# Nanobody design against a TfoX N-terminal domain-containing protein

Target, a TfoX N-terminal domain-containing protein from Actinomycetes: MKAHNPHELLARLNEIAAGLPFEVTTRPMMGGFIGYADGKVFVSISSGGLGVKLLPADQERALARPGATRMRHSADQPYSKTYITLSDKDIADDDVLTEWLLLAAKTAPAPKPRKKS

Starting nanobody (the binder, numbered sequentially rather than by an antibody scheme): QVQLQESGGGLVQAGGSLRLSCAASGRTLSGAPMGWFRQAPGKEREFVAAVRRISGAAYYADSVKGRFTISRDNAKNTVFLQMNSLKPEDTAVYYCAGGLSPYDLTPPEDYAYWGKGTQVTVSS

A model of the two together, with the target as the first chain:
């Protein structure tokens, strides 16, 4: 498995994010970053790559693409149930990466108003 | 909350031209691939053309290559279909569609949002 520089992946995400129709924010974490679309988690970055959080049916179609794998932080950690690591080819293609980010961002419903108790 | 509205359909003689427009509302479609499909009476909905947002790469069904041109104006969130050298076989309801998927652009099931359609009738 090819190792990645998480800061290079973050820079790539931020490059695409400038043109997206939602606000992308990120938080550092051990070994990488977590990305949010309008406050909802949608991407994960580590030395293992850039992963997008998808619904199950979309995960199945994503895994059919060459080079896509379920995300794992390290060899001794379980595979993610929801994150799919994108191939280097898909990350490099502006249209394809944008389309993956849009799909990941659209999996959650609109935020609900906070209930008063 | 994505809405697509087609316009520009009508009746035209064979060999003529029409330009379809599809206006989209909603934040998400400004980044999405957009496409046109058509459905003639008694037939399944078929792919006509699609265009990607950033590269502007365009894809066409073989039956329309060289005659139809798809384009988009991302600032106005609008996609166009210029239809030249129209044939009676092009008679159909034309639907605008918006995708959210990095998959193949030709299957209609890969598009999440659809307009209500506009009729194009080509007389001989």
């Amino acid at each position: 498995m090819k190792a990645h520089n998480p800061h290079e992946l973050l820079a790539r995400l931020n490059e695409i994010a400038a043109g997206l129709p939602f606000e992308v924010t990120t938080r550092p974490m051990m070994g990488g970053f977590i990305g949010y679309a309008d406050g909802k988690v949608f991407v994960s970055i580590s030395s293992g790559g850039l992963g997008v959080k998808l619904l199950p049916a979309d995960q199945e179609r994503a895994l059919a693409r060459p080079g896509a794998t379920r995300m794992r932080h390290s060899a001794d950690q379980p595979y993610s149930k929801t994150y799919i690591t994108l191939s280097d080819k898909d990350i490099a293609d502006d249209d394809v990466l944008t389309e993956w980010l849009l799909l990941a961002a659209k999996t959650a419903p609109a935020p609900k108003p906070r209930k008063k108790s | 909350q994505v809405q697509l509205q087609e316009s520009g359909g009508g009746l035209v003689q064979a060999g003529g031209s029409l330009r379809l427009s599809c206006a989209a509302s909603g934040r998400t479609l400004s980044g999405a691939p957009m496409g046109w499909f058509r459905q003639a009476p008694g037939k399944e909905r078929e792919f006509v053309a699609a265009v990607r947002r950033i590269s502007g790469a365009a894809y066409y069904a073989d039956s329309v290559k060289g005659r139809f041109t798809i384009s988009r104006d991302n600032a106005k969130n609008t996609v166009f279909l210029q239809m030249n050298s129209l044939k009676p076989e092009d008679t159909a309801v034309y639907y605008c569609a918006g995708g959210l998927s990095p998959y193949d652009l030709t299957p209609p099931e890969d598009y999440a949002y659809w307009g209500k359609g506009t009729q194009v009738t080509v007389s001989s």

The structures described here, and the effect of every substitution, were computational predictions rather than measurements.

1. R52T/L100F, in CDR2 and CDR3, was predicted to destabilize the complex relative to the starting design. It removed a positive charge from one binder loop and put an aromatic ring in the other. Neither the starting design nor the variant could be placed reliably on the target, so no contacts explained the result. The starting design remained the current lead.

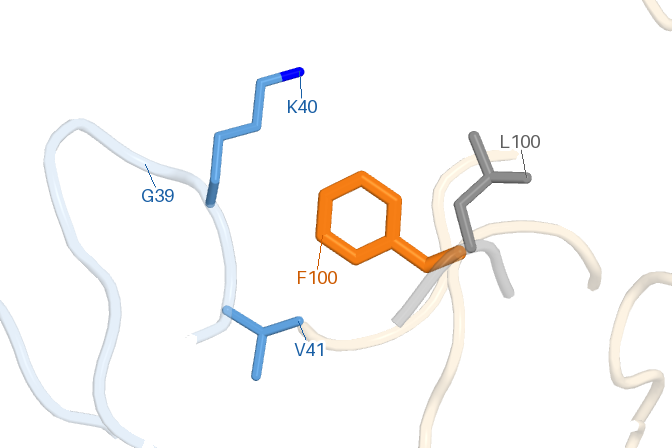
L100F near target Gly39, Lys40 and Val41, with the old binder laid onto the new pose, the old side chain gray, the new one orange and target residues blue. Throughout, dashed lines are the polar contacts of just the one model drawn; a bond that most other predictions lack is treated as absent in the text.

2. With S101N/Y103A, both in CDR3, predicted affinity decreased. The variant exchanged a small hydroxyl side chain for an amide and cut an aromatic side chain back to a methyl group. Its position on the target was again uncertain, which left the cause unknown, and neither substitution was kept.

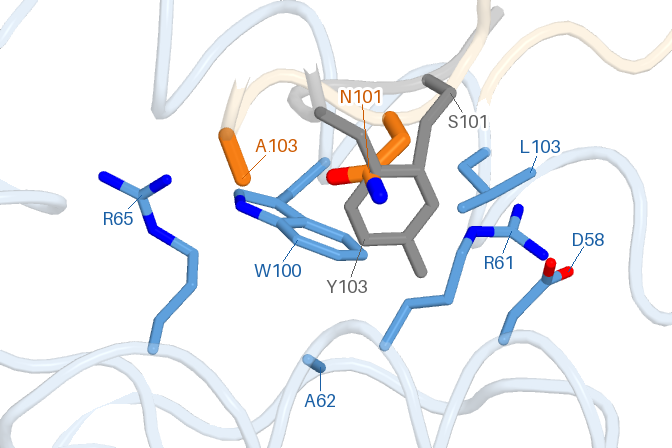
S101N/Y103A with target Asp58, Arg61, Ala62, Arg65, Trp100 and Leu103.

3. G31A/I54V, in CDR1 and CDR2, was predicted to stabilize the complex and became the current lead. The binder now took up a well-defined pose. Its Ala31 rested against target Leu102, while its Val54 lay against target Asp94 and Asp95, with a backbone hydrogen bond to the latter. A methyl group may have given the leucine a nonpolar partner, and valine may have fitted more easily than isoleucine, but the two effects could not be separated.

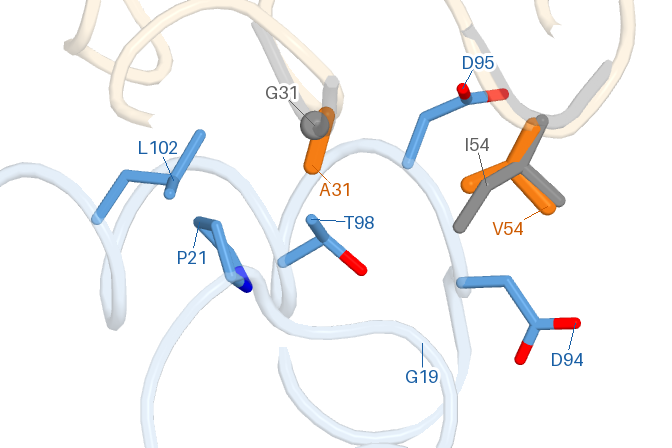
G31A/I54V with target Pro21, Asp94, Asp95, Thr98 and Leu102.

4. R27Y, in CDR1, caused a large decrease in predicted affinity. In the current lead, binder Arg27 lay against target Pro21, a loop residue, and hydrogen-bonded to its backbone. With tyrosine there, the binder had no dependable placement. A long, flexible hydrogen-bond donor probably reached this loop in a way that a rigid ring could not, and arginine was retained.

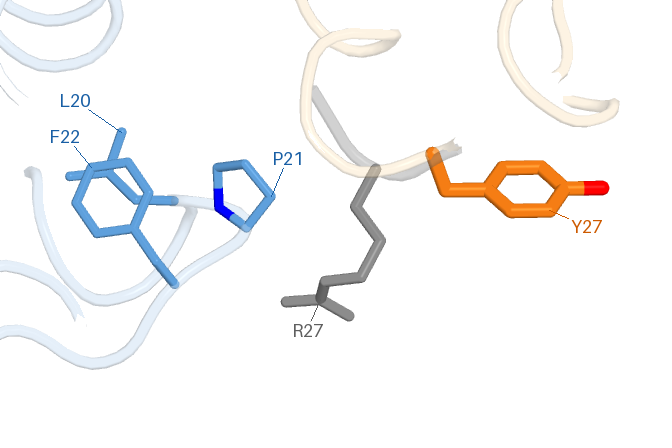
R27Y beside target Leu20, Pro21 and Phe22.

5. R52K, in CDR2, was predicted to destabilize the complex greatly and was dropped. Binder Arg52 had packed against target Asp95 and formed a salt bridge with target Glu99, on the acidic face of a helix. Lysine preserved the charge, yet the pose became uncertain. This suggested that arginine's reach or its broad, planar hydrogen-bonding group mattered in addition to its charge.

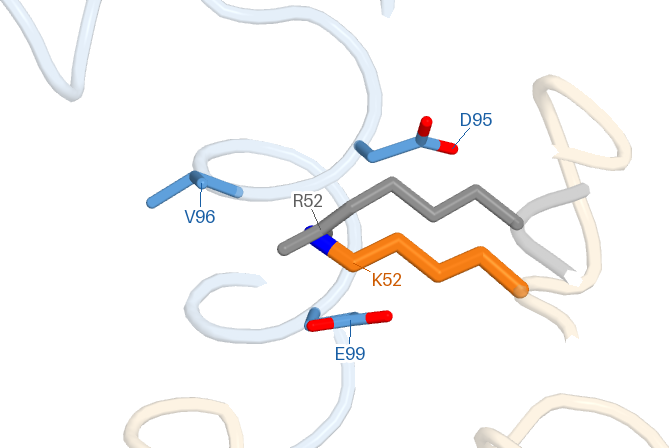
R52K beside target Asp95, Val96 and Glu99.

6. Predicted affinity fell sharply with V54I/S101E/P102R. In the current lead, binder Val54 met target Asp94 and Asp95, binder Ser101 grazed target Glu99 and Leu103, and binder Pro102 sat against target Glu99 and Trp100. The variant had no settled binding mode and was discarded. A glutamate near target Glu99 might have been repelled, and removing proline might have loosened CDR3, although the return to isoleucine could also have contributed.

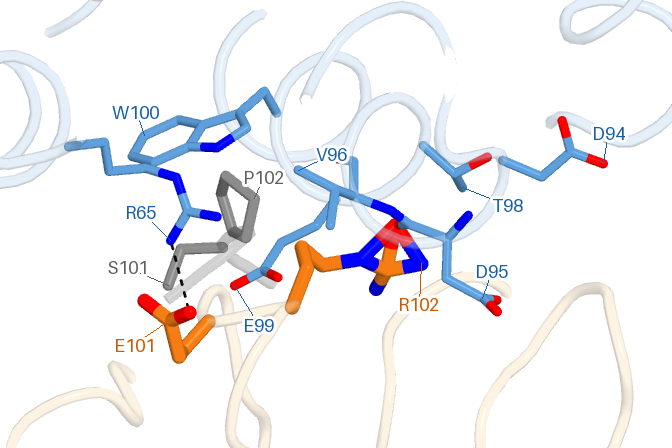
S101E/P102R with target Arg65, Asp95, Val96, Glu99 and Trp100.

7. V54D was predicted to destabilize the complex severely. Binder Val54 had been in close contact with target Asp94 and Asp95, and with aspartate in its place the binder could no longer be positioned with confidence. Repulsion was the likely cause, since the substitution brought a carboxylate up to an already acidic patch. Valine stayed.

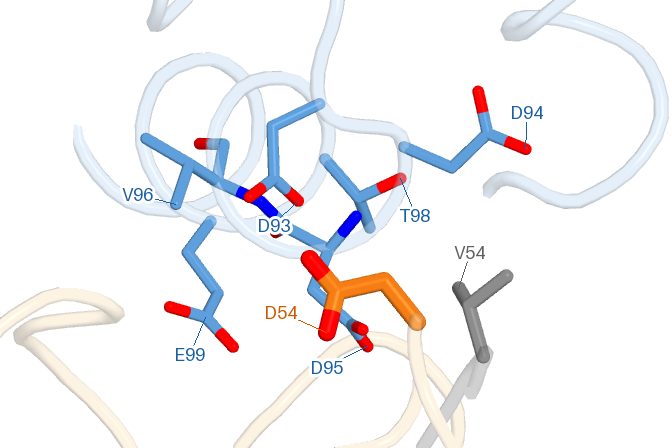
V54D laid onto the earlier design's pose, near target Asp93, Asp94, Asp95 and Thr98.

8. For S101F, predicted affinity decreased by a large margin. Binder Ser101 had made only light contact with target Glu99 and Leu103, and the phenylalanine variant lacked a reliable pose. Light contact did not necessarily mean spare room: the ring probably crowded the space between CDR3 and the target helix. The current lead was unchanged.

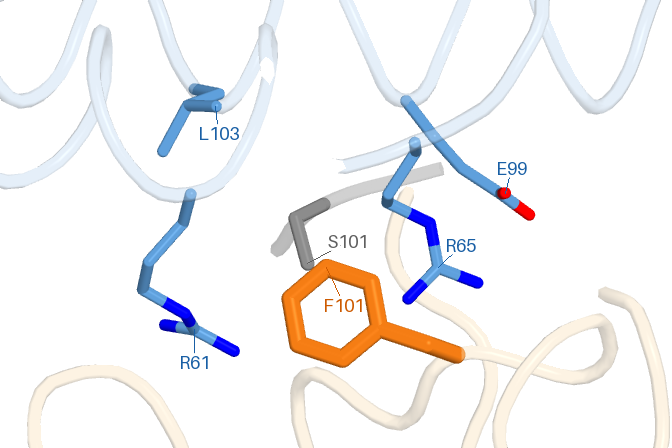
S101F laid onto the earlier design's pose, near target Arg61, Arg65, Glu99 and Leu103.

9. T28I/S101G/Y103F increased predicted affinity, and all three substitutions were carried forward. Binder Ile28 brushed target Pro21 and Leu102 much as threonine had, and binder Gly101 stayed in marginal contact with target Glu99 and Leu103. The clearest change was at binder position 103. Tyrosine had packed against target Arg61, Ala62 and Arg65 and hydrogen-bonded to the Ala62 backbone, whereas phenylalanine lay against target Arg61 and Leu103. The more nonpolar ring may have suited the leucine, and glycine may have let the loop settle, but no substitution was tested alone.

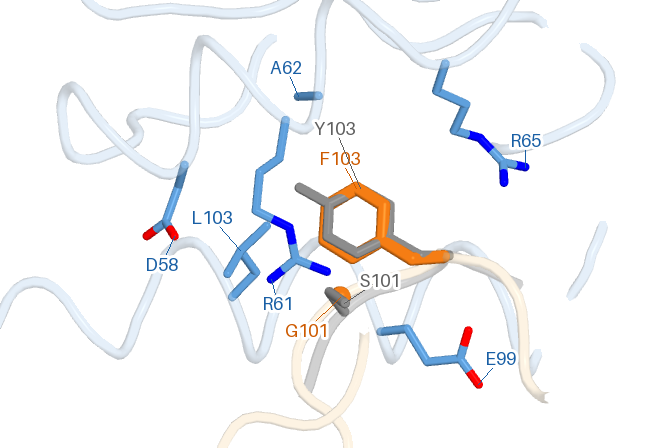
S101G/Y103F with target Arg61, Ala62, Arg65, Glu99 and Leu103.

10. A31L/R52H was predicted to destabilize the complex strongly and was not adopted. Binder Ala31 had been just within reach of target Leu102, and binder Arg52 had contacted target Asp95 and paired with target Glu99. No trustworthy pose emerged for the variant. Histidine, shorter and mostly uncharged, was unlikely to preserve the salt bridge, and leucine may have been too bulky. Either could have caused the loss.

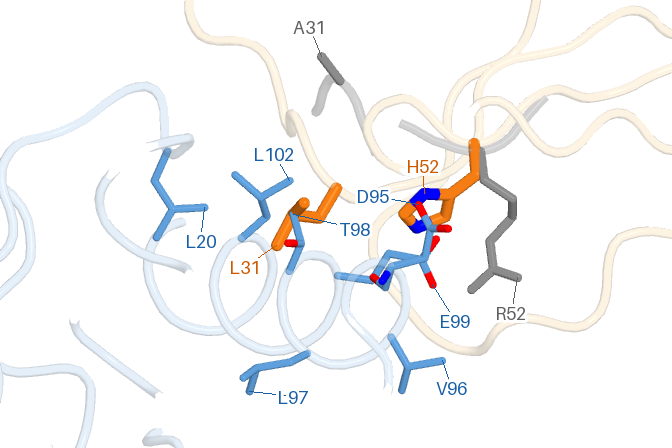
A31L/R52H laid onto the earlier design's pose, near target Asp95, Thr98, Glu99 and Leu102.

11. A large drop in predicted affinity followed L100F/G101D/E109W. In the current lead, binder Leu100 nestled against target Leu102, Leu103 and Lys106, binder Gly101 skimmed target Glu99 and Leu103, and binder Glu109 only just reached target Arg61. The variant could not be placed reliably and was set aside. An aspartate beside target Glu99 was one plausible cause, though either new ring might also have disturbed the fit.

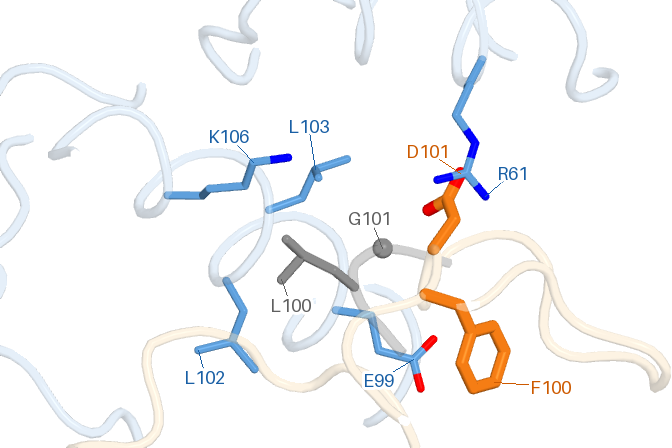
L100F/G101D laid onto the earlier design's pose, near target Glu99, Leu102, Leu103 and Lys106.

12. P107S, in CDR3, was predicted to stabilize the complex and entered the current lead. Neither proline nor serine made consistent contact with the target. Elsewhere, binder Gly101 gained a backbone-to-backbone hydrogen bond with target Glu99, while binder Arg27 lost a salt bridge with target Asp38. The benefit therefore appeared indirect: removing the constraint of the proline ring may have let CDR3 bring its main chain closer to the helix.

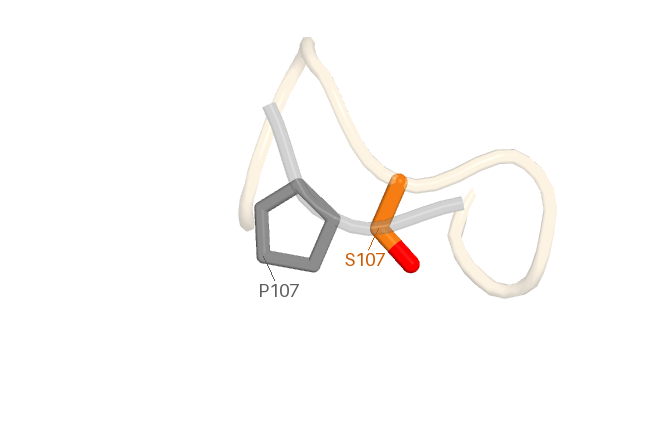
P107S, with no target residue close enough to be drawn.

13. With S55Y, in CDR2, predicted affinity decreased. Binder Ser55 had held target Asp95 through both backbone and side-chain hydrogen bonds. Tyrosine instead hydrogen-bonded to target Asp94 and leaned against it, and the main-chain bond between binder Gly101 and target Glu99 disappeared. The new contacts apparently did not make up for the short-range bonds that serine allowed, and serine was kept.

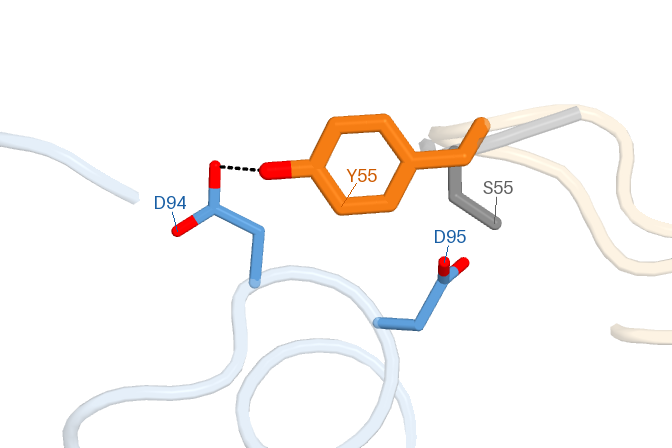
S55Y beside target Asp94 and Asp95.

14. A112D, in CDR3, increased predicted affinity, and the variant became the current lead. Binder Ala112 had no persistent target partner, whereas aspartate formed a salt bridge with target Arg61. It also came close to the negatively charged target Asp58, but the attraction seemed to outweigh that repulsion.

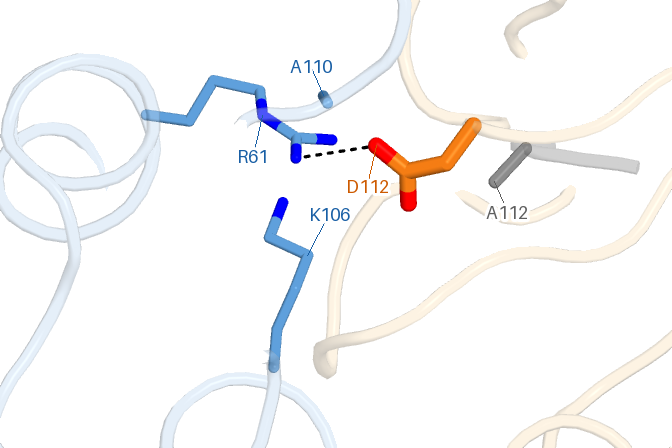
A112D with target Arg61, Lys106 and Ala110.

15. I28V/R53K/G101R was predicted to destabilize the complex greatly and was rejected. Binder positions 28 and 53 made only glancing contacts before and after. Binder Arg101 formed a salt bridge with target Asp58 and lay against target Leu103, but it approached the positive target Lys106 and lacked glycine's backbone bond to target Glu99. Although binder Phe103 gained contact with target Trp100, binder Leu100 lost its packing with target Leu103, and binder Pro102 lost its own with target Arg65 and Val96. The pattern suggested that arginine had displaced CDR3, though its effect was not isolated.

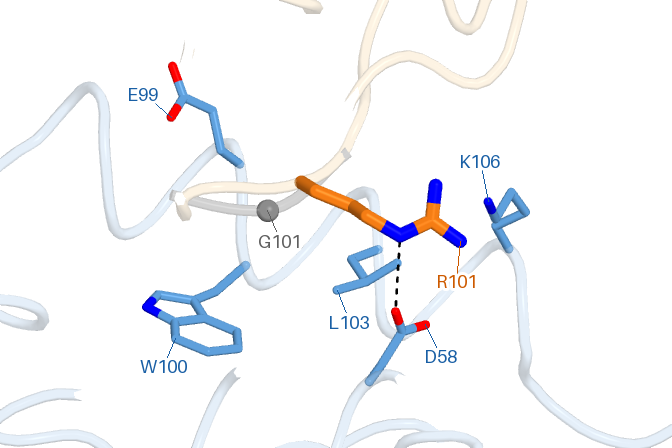
G101R with target Asp58, Glu99, Trp100, Leu103 and Lys106.

16. Predicted affinity decreased with I28V/R52K/L100G, leaving the current lead in place. Binder Gly100 made none of leucine's contacts with target Leu103 and Lys106, and binder Val28 lost the faint ones of isoleucine. Packing also lapsed between binder Arg27 and target Pro21, and between binder Pro102 and target Arg65 and Val96. Binder Lys52 kept the salt bridge with target Glu99, so lysine could make that pairing here despite its result in variant 5. Lost nonpolar contact was a plausible cause, but the contacts did not explain why this variant suffered less than R52K alone had in an earlier lead.

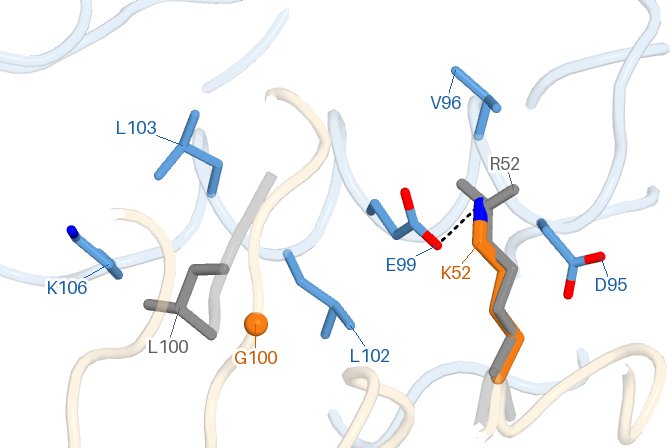
R52K/L100G with target Asp95, Glu99, Leu102, Leu103 and Lys106.

17. P102Y/D110S/Y113L was predicted to destabilize the complex severely and was discarded. Binder Pro102 had been tucked among target Arg65, Val96, Glu99 and Trp100, with a backbone hydrogen bond to Arg65. Tyrosine instead hydrogen-bonded to target Asp58 and lay against target Arg61 and Leu103. Binder Phe103 shifted from target Arg61, Ala62 and Leu103 to target Trp100, while binder positions 110 and 113 lost slight contacts with target Arg61 and Lys106, respectively. The tyrosine probably did not fit proline's niche and displaced its neighbor, although the other substitutions may have contributed.

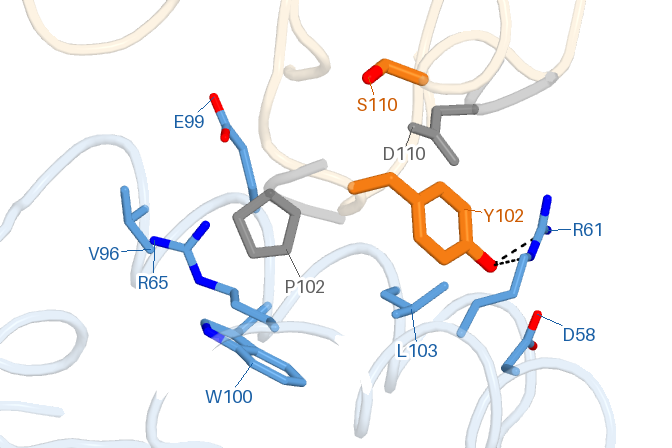
P102Y/D110S with target Asp58, Arg61, Arg65, Val96, Trp100 and Leu103.

18. V54Q/G101A/D112Y lowered predicted affinity and was not kept. Binder Gln54 preserved valine's contacts with target Asp94 and Asp95 but not with target Thr98. Binder Ala101 met target Leu103 and lacked the backbone bond to target Glu99. Binder Tyr112 traded the salt bridge with target Arg61 for a hydrogen bond to target Asp58 and packing against target Leu103 and Lys106. Binder Leu100 also gained a main-chain bond with target Leu103, and binder Phe103 reached target Trp100. These gains apparently counted for less than the losses, which could not be weighed individually.

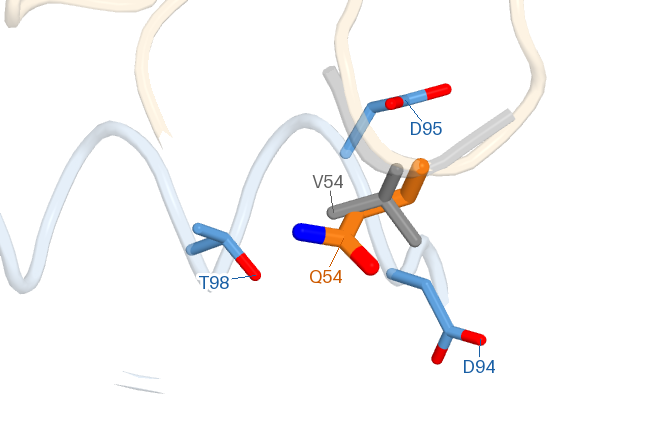
V54Q beside target Asp94, Asp95 and Thr98.

The best design overall was variant 14, which carried T28I/G31A/I54V/S101G/Y103F/P107S/A112D. Its predicted affinity was far higher than that of the starting design, and its interface was modelled with confidence.

Final sequence: QVQLQESGGGLVQAGGSLRLSCAASGRILSAAPMGWFRQAPGKEREFVAAVRRVSGAAYYADSVKGRFTISRDNAKNTVFLQMNSLKPEDTAVYYCAGGLGPFDLTSPEDYDYWGKGTQVTVSS

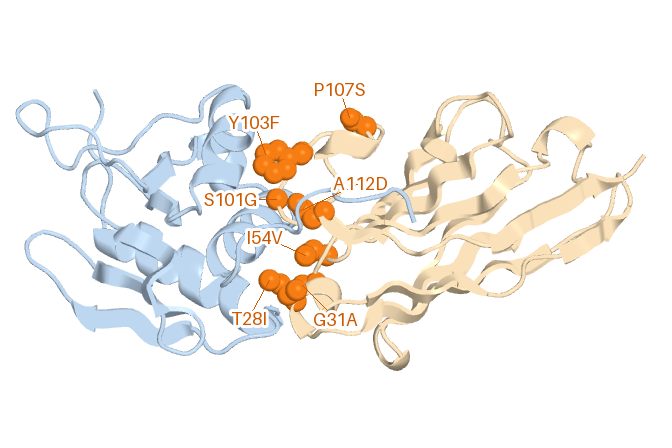
The whole final complex, with the target pale blue, the binder pale orange and the side chains that differ from the start as orange spheres.

The predictions favored a binder that gripped the target helix running from Asp94 to Leu103 with all three loops. At its acidic end, they favored arginine at binder position 52 to pair with target Glu99, a compact, uncharged valine at 54, and a serine at 55 to hydrogen-bond with target Asp95. In CDR1, the preferred arrangement had binder Arg27 reaching the backbone of target Pro21, a small Ala31 against target Pro21 and Leu102, and Pro33, which was never varied, against target Glu99.

In CDR3, the predictions favored a close-fitting stretch of Leu100, Gly101, Pro102 and Phe103, although much of the evidence came from combined substitutions. Leucine covered target Leu103 and Lys106, glycine bonded to the backbone of target Glu99, proline filled the niche by target Arg65 and Trp100, and phenylalanine lay against target Arg61, Ala62 and Leu103. Farther along the loop, serine was preferred to proline at binder position 107, and aspartate at 112 paired with target Arg61.

The predictions disfavored an acidic side chain at binder position 54, tyrosine at 27 or 55, and bulk at 101. Variants that put a charge at 101 or replaced binder Leu100 or Pro102 also did poorly. Added side-chain contacts did not raise predicted affinity when they came at the cost of the close backbone fit between CDR3 and the target helix.